The target is a UspA domain-containing protein from Archaea, possibly just one domain of it: MEYRKILVPVDGSQLSDLAFEQALYLSRMNKAKVTVVHVASRITVPYADILGDDLISSISSLNGGVENMGKDILERYRERGKRAGVDIDTRLLVGDVPTEIVRASEDFDLVVMGIHGKEPLSSLFLGNTAKKVTDHCRTHILLVRERTRKTG

The starting minibinder is: DDDDDDDYLEIILIAPLAGRSATFTSFRDGRYRFRSREGDESSEILLEPRDEYEEFRPEQIAEMARLIQ

Predicted complex (target, then binder):
């Protein structure tokens, strides 16, 4: 089986970087198309419009910041793809992280992602996002992890 | 065993509809290890040590995909 349409969800973490590099390698060797996505979680507060204009303004500012961060993350991956000779597609999604990844995966052959996101994996084998994606995704999933032993 | 002392990069390929998975581990000293979820079988493939190995070859990933189909 050859993978030809690869989805790479990223959050700016080291594992997202490793997942992206693996997808780039597959693209160069198999002529696979790579699409990098970032899901921006939108902050919502019930009854914010009733609670006051200061709260509404604060929520809007936080959401703008989250979206701008996502755009910056995606631009860095686009530049890395260019340096590697691969023209990648990027897409900013807004919503619940695992839900949007599962929904996007329906158009792809393979999802390549880190086994956890930015939060360290404390007592779990899989990060919450990776677990929910593997539980609901129909597409093949390549999880990436790294162990670096501390020296003392 | 040496696994506890080594740095590695690892991939886990999952076929959710088939309920199968396979794990491929690349150690920085050039060893490769394959493990299948369906069994306790493991095998190691010894390759030349690498200084900058950060990627799994498409042939390795294709082999994993065939095994979990």
């Amino acid at each position: 089986m050859e993978y030809r349409k690869i989805l790479v969800p990223v959050d700016g973490s080291q594992l997202s970087d490793l997942a992206f590099e693996q997808a780039l390698y597959l693209s160069r060797m198999n002529k696979a198309k790579v699409t990098v996505v970032h899901v921006a979680s939108r902050i919502t507060v019930p009854y914010a419009d009733i609670l006051g204009d200061d709260l509404i303004s604060s929520i809007s500012s936080l959401n703008g910041g989250v979206e701008n961060m996502g755009k910056d993350i995606l631009e860095r991956y686009r530049e890395r793809g260019k340096r590697a000779g691969v023209d990648i597609d990027t897409r900013l999604l807004v919503g619940d992280v695992p839900t949007e990844i599962v929904r996007a995966s329906e158009d792809f052959d393979l999802v390549v992602m880190g086994i956890h996101g930015k939060e360290p994996l404390s007592s779990l084998f899989l990060g919450n996002t990776a677990k929910k994606v593997t539980d609901h995704c129909r597409t093949h999933i390549l999880l990436v992890r790294e162990r670096t032993r501390k020296t003392g | 065993d040496d696994d506890d002392d080594d740095d590695y990069l690892e991939i886990i390929l999952i076929a959710p509809l088939a309920g199968r998975s396979a794990t491929f581990t690349s150690f920085r000293d050039g060893r490769y290890r394959f493990r299948s979820r369906e069994g306790d079988e493991s095998s190691e493939i010894l390759l030349e040590p690498r200084d900058e190995y950060e990627e799994f070859r498409p042939e390795q990933i294709a082999e994993m995909a065939r095994l979990i189909q």

All structures and binding effects described here are predicted by computation, not measured.

## Step 1: D5E, D7E, E10K

Is any binding benefit predicted from mutating the starting binder with D5E, D7E and E10K?

None. They are a large predicted liability, and the starting design remains the template, the best design so far. In it, loop residue D5 forms a salt bridge with target R149, D7 lies against target T148, and E10, in the first strand, forms a salt bridge with target R145. The mutant has no reliable placement. Lysine beside arginine may be repulsive, but the three mutations cannot be separated.

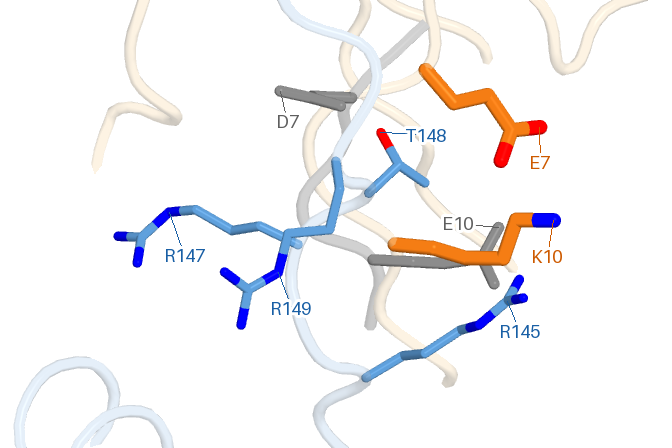
E10K and D7E near target R145, R147, T148 and R149, with old side chains gray, new ones orange and target residues blue. In every panel, a dashed line is a polar contact in that particular model; the discussion ignores those that don't recur across predictions.

## Step 2: F56Y

Would F56Y change how the binder is predicted to bind?

No, essentially not, so the template stays. In the loop before the binder's helix, F56 hydrogen-bonds to target Q22 through its backbone. Y56 rests against Q22 instead, while binder I61 loses touch with target Y3. Tyrosine keeps the aromatic ring, and its hydroxyl seems to add little.

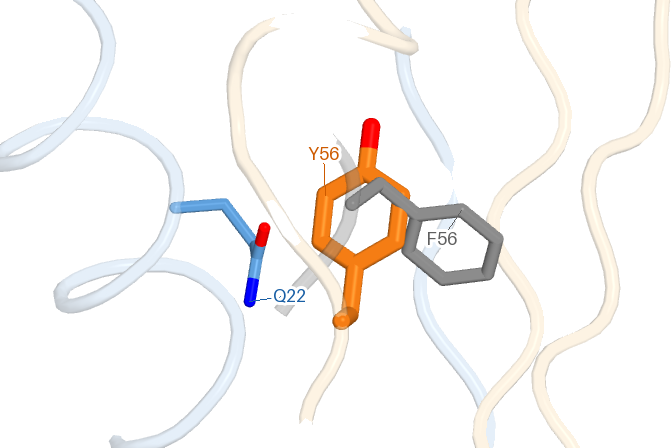
F56Y beside target Q22, with the old binder laid onto the new pose.

## Step 3: I14L, P16Q, L17P

Briefly, what do I14L, P16Q and L17P do to predicted binding?

They impair it greatly and are dropped. At the strand's end, L14 keeps isoleucine's contacts with target T134, I141 and L143. Q16 gains a hydrogen bond to the backbone of target T134 but lacks proline's contact with target C137. P17 gives up leucine's hold on target R138, and binder F56 loses its bond to target Q22. These losses may outweigh the new bond.

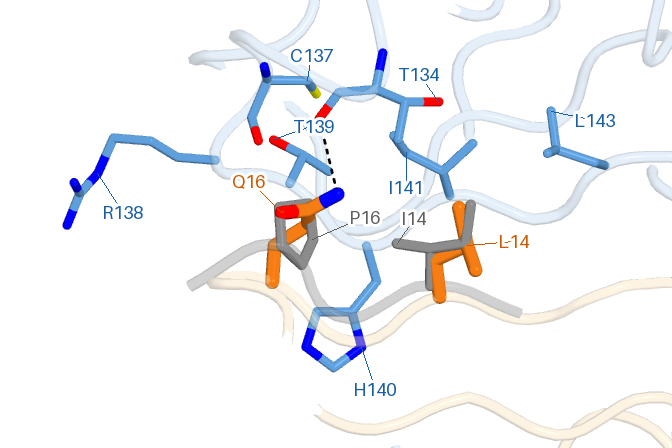
P16Q and I14L with target T134, C137 through I141, and L143.

## Step 4: R57P

Does R57P leave predicted binding better or worse than the template's?

Better, and this mutant becomes the template. The contacts do not explain why. R57 leans on target Y25, whereas P57 has no lasting contact, and binder E55, F56 and P58 each lose an interaction too. Proline restricts the backbone, so it may steady the loop leading into the helix.

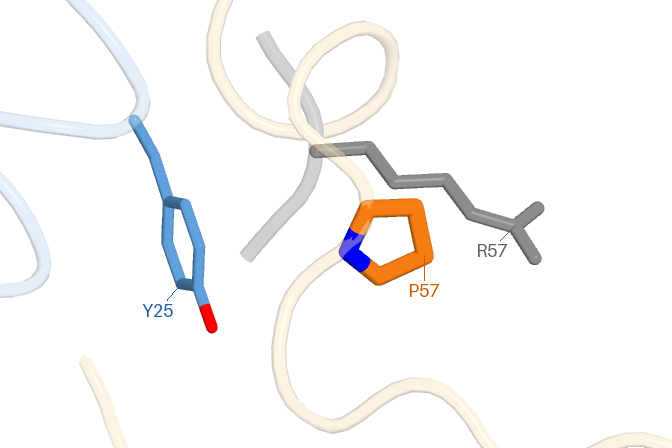
R57P next to target Y25.

## Step 5: A15V, F56L, A65V

Is any benefit expected from A15V, F56L and A65V?

None. The set is a predicted liability and is discarded. The valines keep the alanines' partners, target H140 for strand position 15 and target Y3 for helix position 65. F56 sits against target Q22 in this template, but L56 only grazes it, and binder D7 slips off target R149. Losing the ring is a plausible cause, though not isolated here.

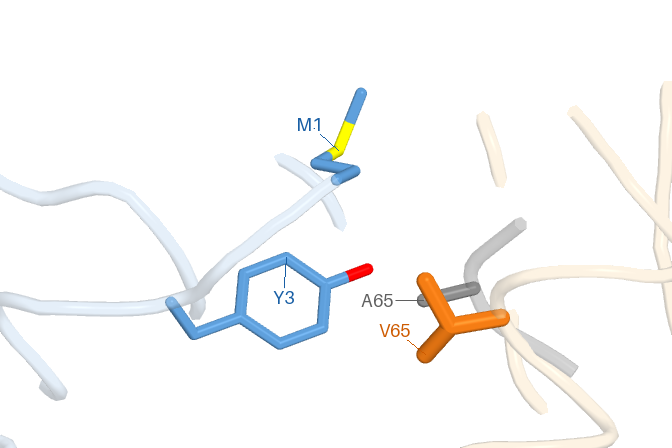
A65V near target M1 and Y3.

## Step 6: D7Q, Y8V, A15I

Would D7Q, Y8V and A15I make the modelled binding any different?

Yes, much weaker, so the template stands. V8 and I15 keep their predecessors' contacts with target R147 and H140. However, D7 nestles against target T148 and R149 and hydrogen-bonds to the R149 backbone, while Q7 merely brushes that stretch. Binder D4 and D5 also lose backbone hydrogen bonds, suggesting that the acidic tail has loosened from this arginine-rich segment.

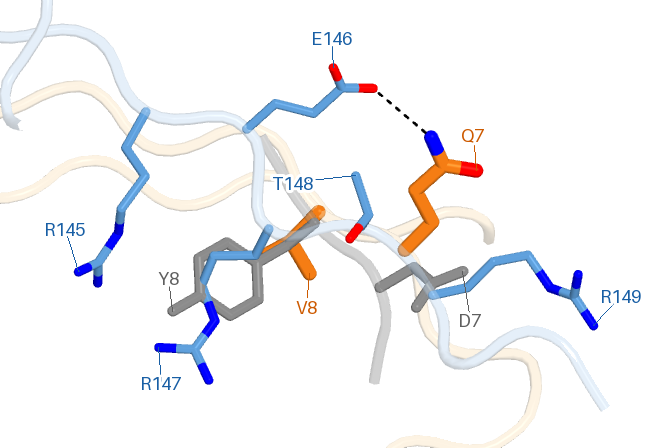
D7Q and Y8V along target R145 through R149.

## Step 7: I12N, F56I, A62E

In short, how do I12N, F56I and A62E affect predicted binding?

They impair it severely and are not kept. In the template, I12 pairs backbone to backbone with target L143, F56 meets target Q22, and helix residue A62 skims target M29. The mutant cannot be placed with confidence. Asparagine suits strands less well than isoleucine and might disturb the pairing, but either other mutation could contribute.

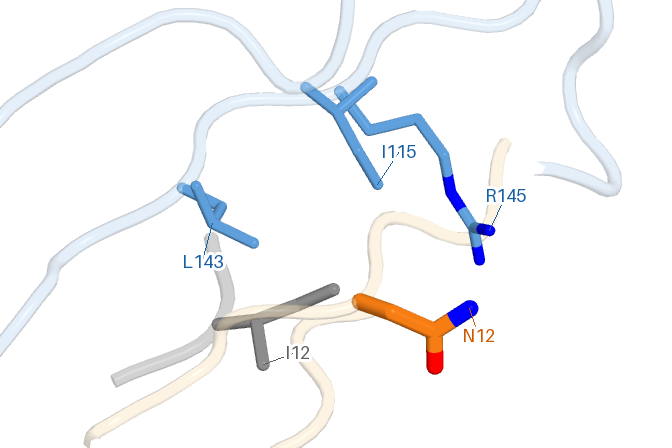
I12N near target I115, L143 and R145, with the variant laid onto the earlier design's pose.

## Step 8: L13F

Is the binder predicted to bind better or worse with L13F?

Worse, so leucine stays. From the strand, L13 touches target Y3 and L142. F13 keeps both and also reaches target L110, yet binder D4 and D7 lose interactions with target R147 and R149, respectively. The bulkier ring may shift the strand enough to disturb the tail.

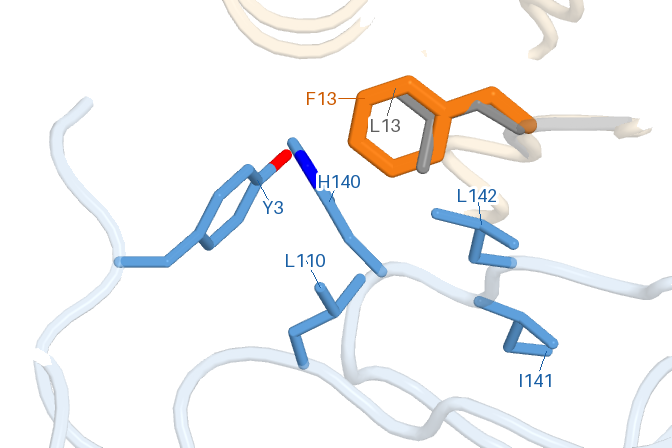
L13F among target Y3, L110, H140, I141 and L142.

## Step 9: D5W, D6S, E10G

Do D5W, D6S and E10G bring any predicted benefit?

None. They are a major predicted liability and are left behind. The template's D5 backbone bonds to target R149, D6 lies at the fringe of the interface, and E10 engages target R145 through both backbone and side chain. No dependable pose emerges for the mutant. It sheds three negative charges near target arginines and puts flexible glycine in the strand, either of which could hurt.

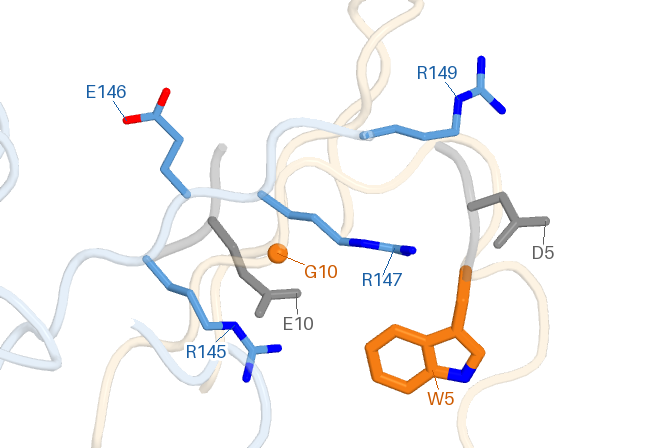
E10G and D5W near target R145, E146, R147 and R149, with the variant laid onto the earlier design's pose.

## Step 10: F56A, I61L, A65R

Would predicted binding differ with F56A, I61L and A65R?

Yes, it is far weaker, and the template is unchanged. The original residues meet target Q22, L26 and Y3, respectively, while the mutant's position is uncertain. Removing a ring, reshaping a hydrophobic contact and replacing alanine with a long, charged side chain may together spoil the fit of the binder's loop and helix.

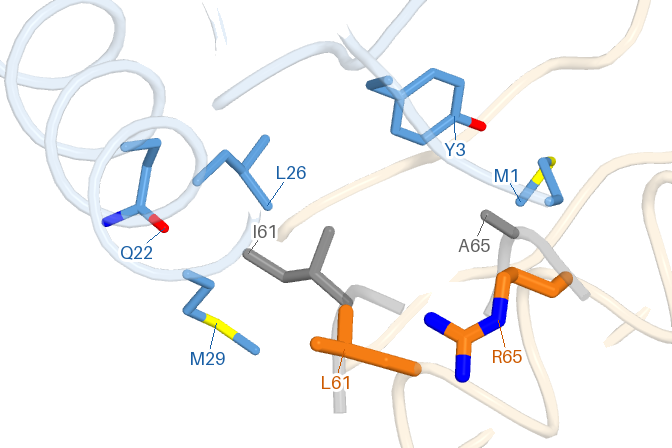
I61L and A65R with target M1, Y3, Q22, L26 and M29.

## Step 11: D5N, I11P, A62G

Briefly, what is the expected effect of D5N, I11P and A62G on binding?

A large impairment, so none carries forward. Template D5 bonds to target R149, I11 lies against target L142, and A62 just reaches target M29. The mutant finds no convincing pose. Proline lacks a backbone NH and fits poorly within strands, making I11P a suspect, although glycine may also destabilize the helix.

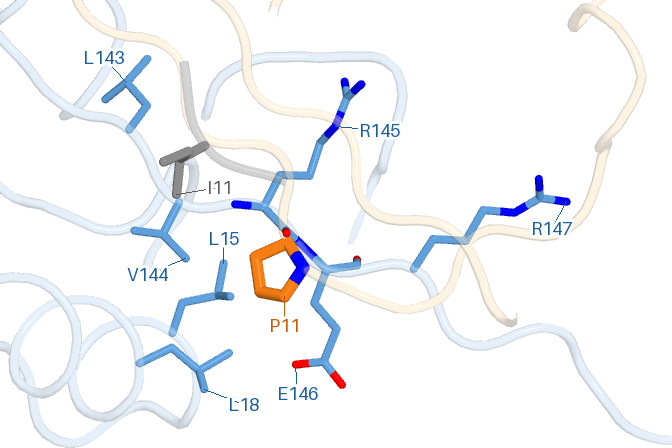
I11P near target L15, L18 and L143 through R147, with the variant laid onto the earlier design's pose.

## Step 12: D5N, D7E, E10R

Do D5N, D7E and E10R leave modelled binding better or worse?

Much worse, and the template holds. R10 preserves the backbone pairing with target R145 but replaces the salt bridge with neighboring positive charges. E7 bridges to R145 instead, abandoning target T148 and R149. N5 lets go of target R149, and binder Y8 no longer lies against target R147. Repulsion and a displaced tail probably both matter.

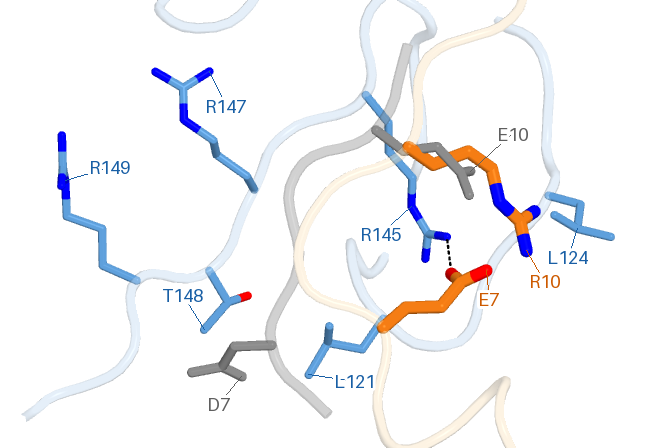
E10R and D7E with target L121, L124, R145 and R147 through R149.

## Step 13: Y8K, F56L, A62M

Is there any computed gain from Y8K, F56L and A62M?

None. They are a heavy predicted liability and are set aside. M62 reaches target L26, M29 and N30, well beyond alanine, but L56 leaves target Q22. K8 keeps the backbone pairing with target R147 without tyrosine's side-chain contact. Binder E10 gains a salt bridge to R147, while binder R33 comes near that same positive charge and the tail loses bonds. The added helix contacts apparently cannot compensate.

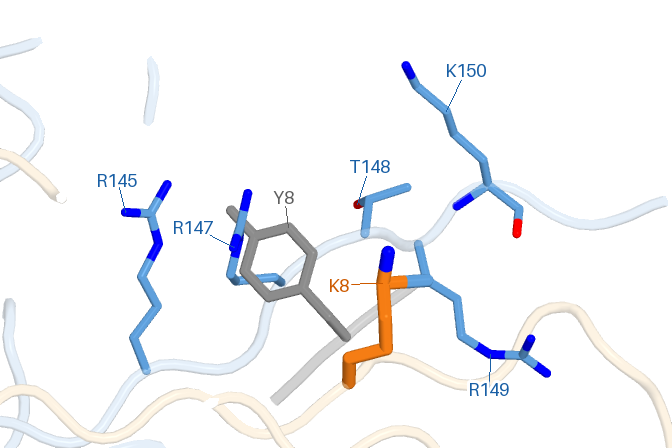
Y8K near target R145 and R147 through K150.

## Step 14: F56L

Would F56L alone alter predicted binding?

Yes, it weakens it, so phenylalanine stays. F56 rests against target Q22, while L56 scarcely reaches Q22 or target Y25. Since tyrosine is tolerated here, a flat aromatic ring seems to suit this surface. This mutation could account for the decline in step 5, but probably only part of that in step 13.

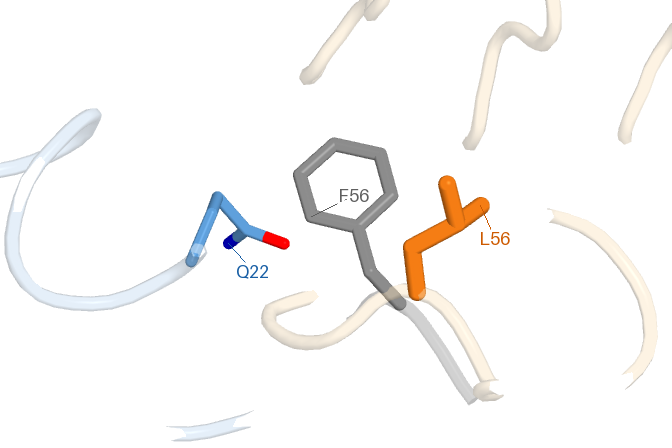
F56L beside target Q22.

## Step 15: E10Y

What does E10Y do to predicted binding?

It impairs it sharply and is dropped. E10 lies along target R145, pairing with its backbone and attracting its charge, whereas the tyrosine mutant has no trustworthy placement. This single mutation shows that the position is sensitive. The ring may be too bulky, or unable to reproduce glutamate's polar interaction.

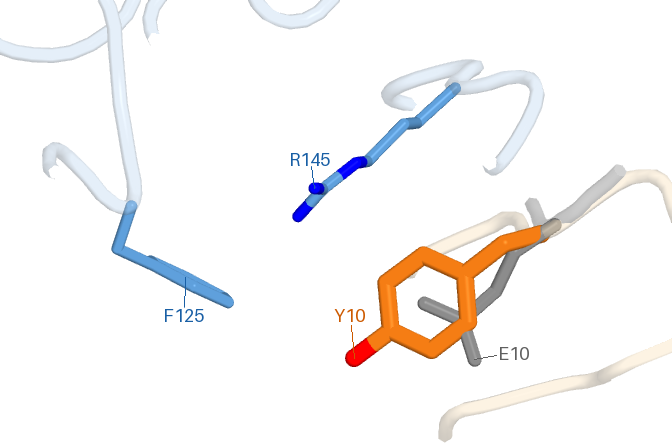
E10Y near target F125 and R145.

## Step 16: D5V, Y8T, I12F

Is binding expected to be better or worse with D5V, Y8T and I12F?

Far worse, leaving the template in place. D5, Y8 and I12 make backbone hydrogen bonds with target R149, R147 and L143, respectively, and the mutant's pose is unresolved. Such bonds could in principle survive these swaps, so the lost charge, the lost ring at position 8 or crowding at position 12 may be responsible.

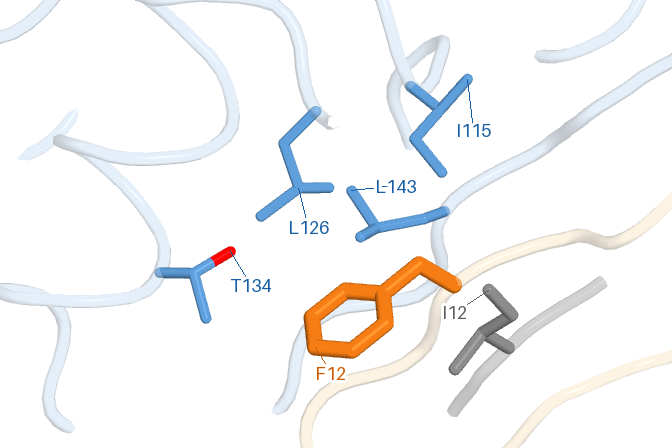
I12F near target I115, L126, T134 and L143, with the variant laid onto the earlier design's pose.

## Step 17: A15N, P16N, E55L

Is any binding benefit predicted from A15N, P16N and E55L?

Yes, there is a predicted benefit, and all three enter the template. N15 adds a hydrogen bond to alanine's contact with target H140. N16 trades proline's contacts with target C137 and T139 for hydrogen bonds to the backbone of target T134 and D135. L55 settles against target E21 and Q22, where E55 has no stable contact, and removes a negative charge near E21. Binder L9 and I11 also gain contacts with target L18 and V144, respectively. Each mutation looks chemically useful, but the credit belongs to the set.

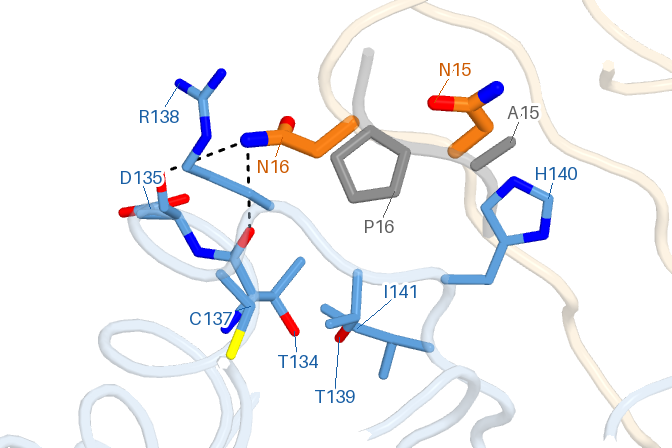
P16N and A15N with target T134, D135 and C137 through I141.

## Step 18: D6A, E10Q, R33K

Would D6A, E10Q and R33K leave the binder predicted to bind any differently?

Yes, more strongly, and they are carried forward. Position 6 only brushes target R147 before and after, and position 33, in the third strand, has no persistent target contact. Q10 keeps the pairing with target R145 and replaces the salt bridge with a hydrogen bond, while binder I61 gains contact with target Q22. These contacts do not clearly explain the gain, but a negative charge at position 10 is evidently not essential.

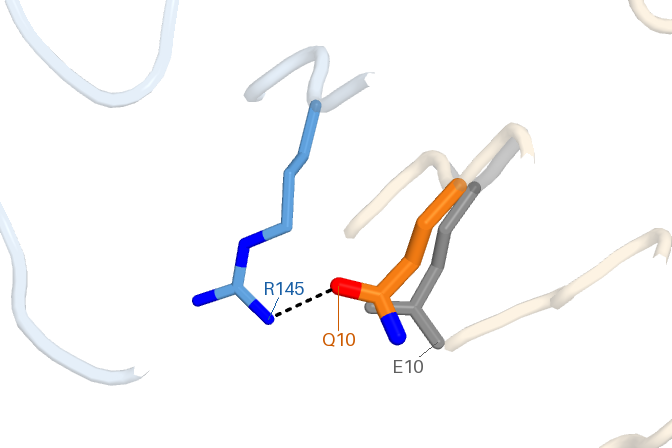
E10Q beside target R145.

## What this target wants

The best design combines D6A, E10Q, A15N, P16N, R33K, E55L and R57P, and is predicted to bind far better than the start: DDDDDADYLQIILINNLAGRSATFTSFRDGRYKFRSREGDESSEILLEPRDEYELFPPEQIAEMARLIQ

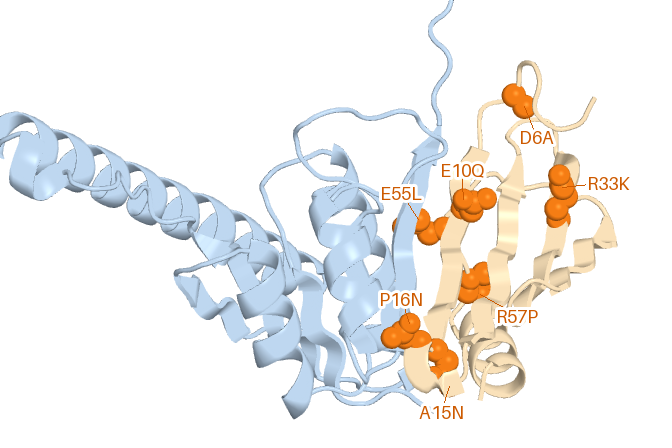
The final complex, with the target pale blue, the binder pale orange and side chains that differ from the start as orange spheres.

The predictions favor an intact binder strand whose positions 8, 10, 12 and 14 pair with the backbone of target R147, R145, L143 and I141. The best design keeps tyrosine at 8 and aliphatic side chains at 9 and 11 through 14. Position 10 appears to need glutamate or glutamine, similarly sized residues that can accept a hydrogen bond from target R145. Before the strand, D7 holds target T148 and R149. At its far end, asparagines at 15 and 16 bond to target H140 and the backbone of T134 and D135, while L17 meets target R138.

A second patch centers on target Q22, Y25, L26 and Y3. Here the predictions favor leucine at binder position 55, an aromatic ring at 56 and proline at 57, with P58, I61 and A65 retained in the helix.

They disfavor tyrosine at 10, phenylalanine at 13 and leucine at 56, each tested alone. Evidence from combined mutations also argues, less firmly, against positive charges facing the target's arginines, replacing D7, and putting proline or glycine in the pairing strand.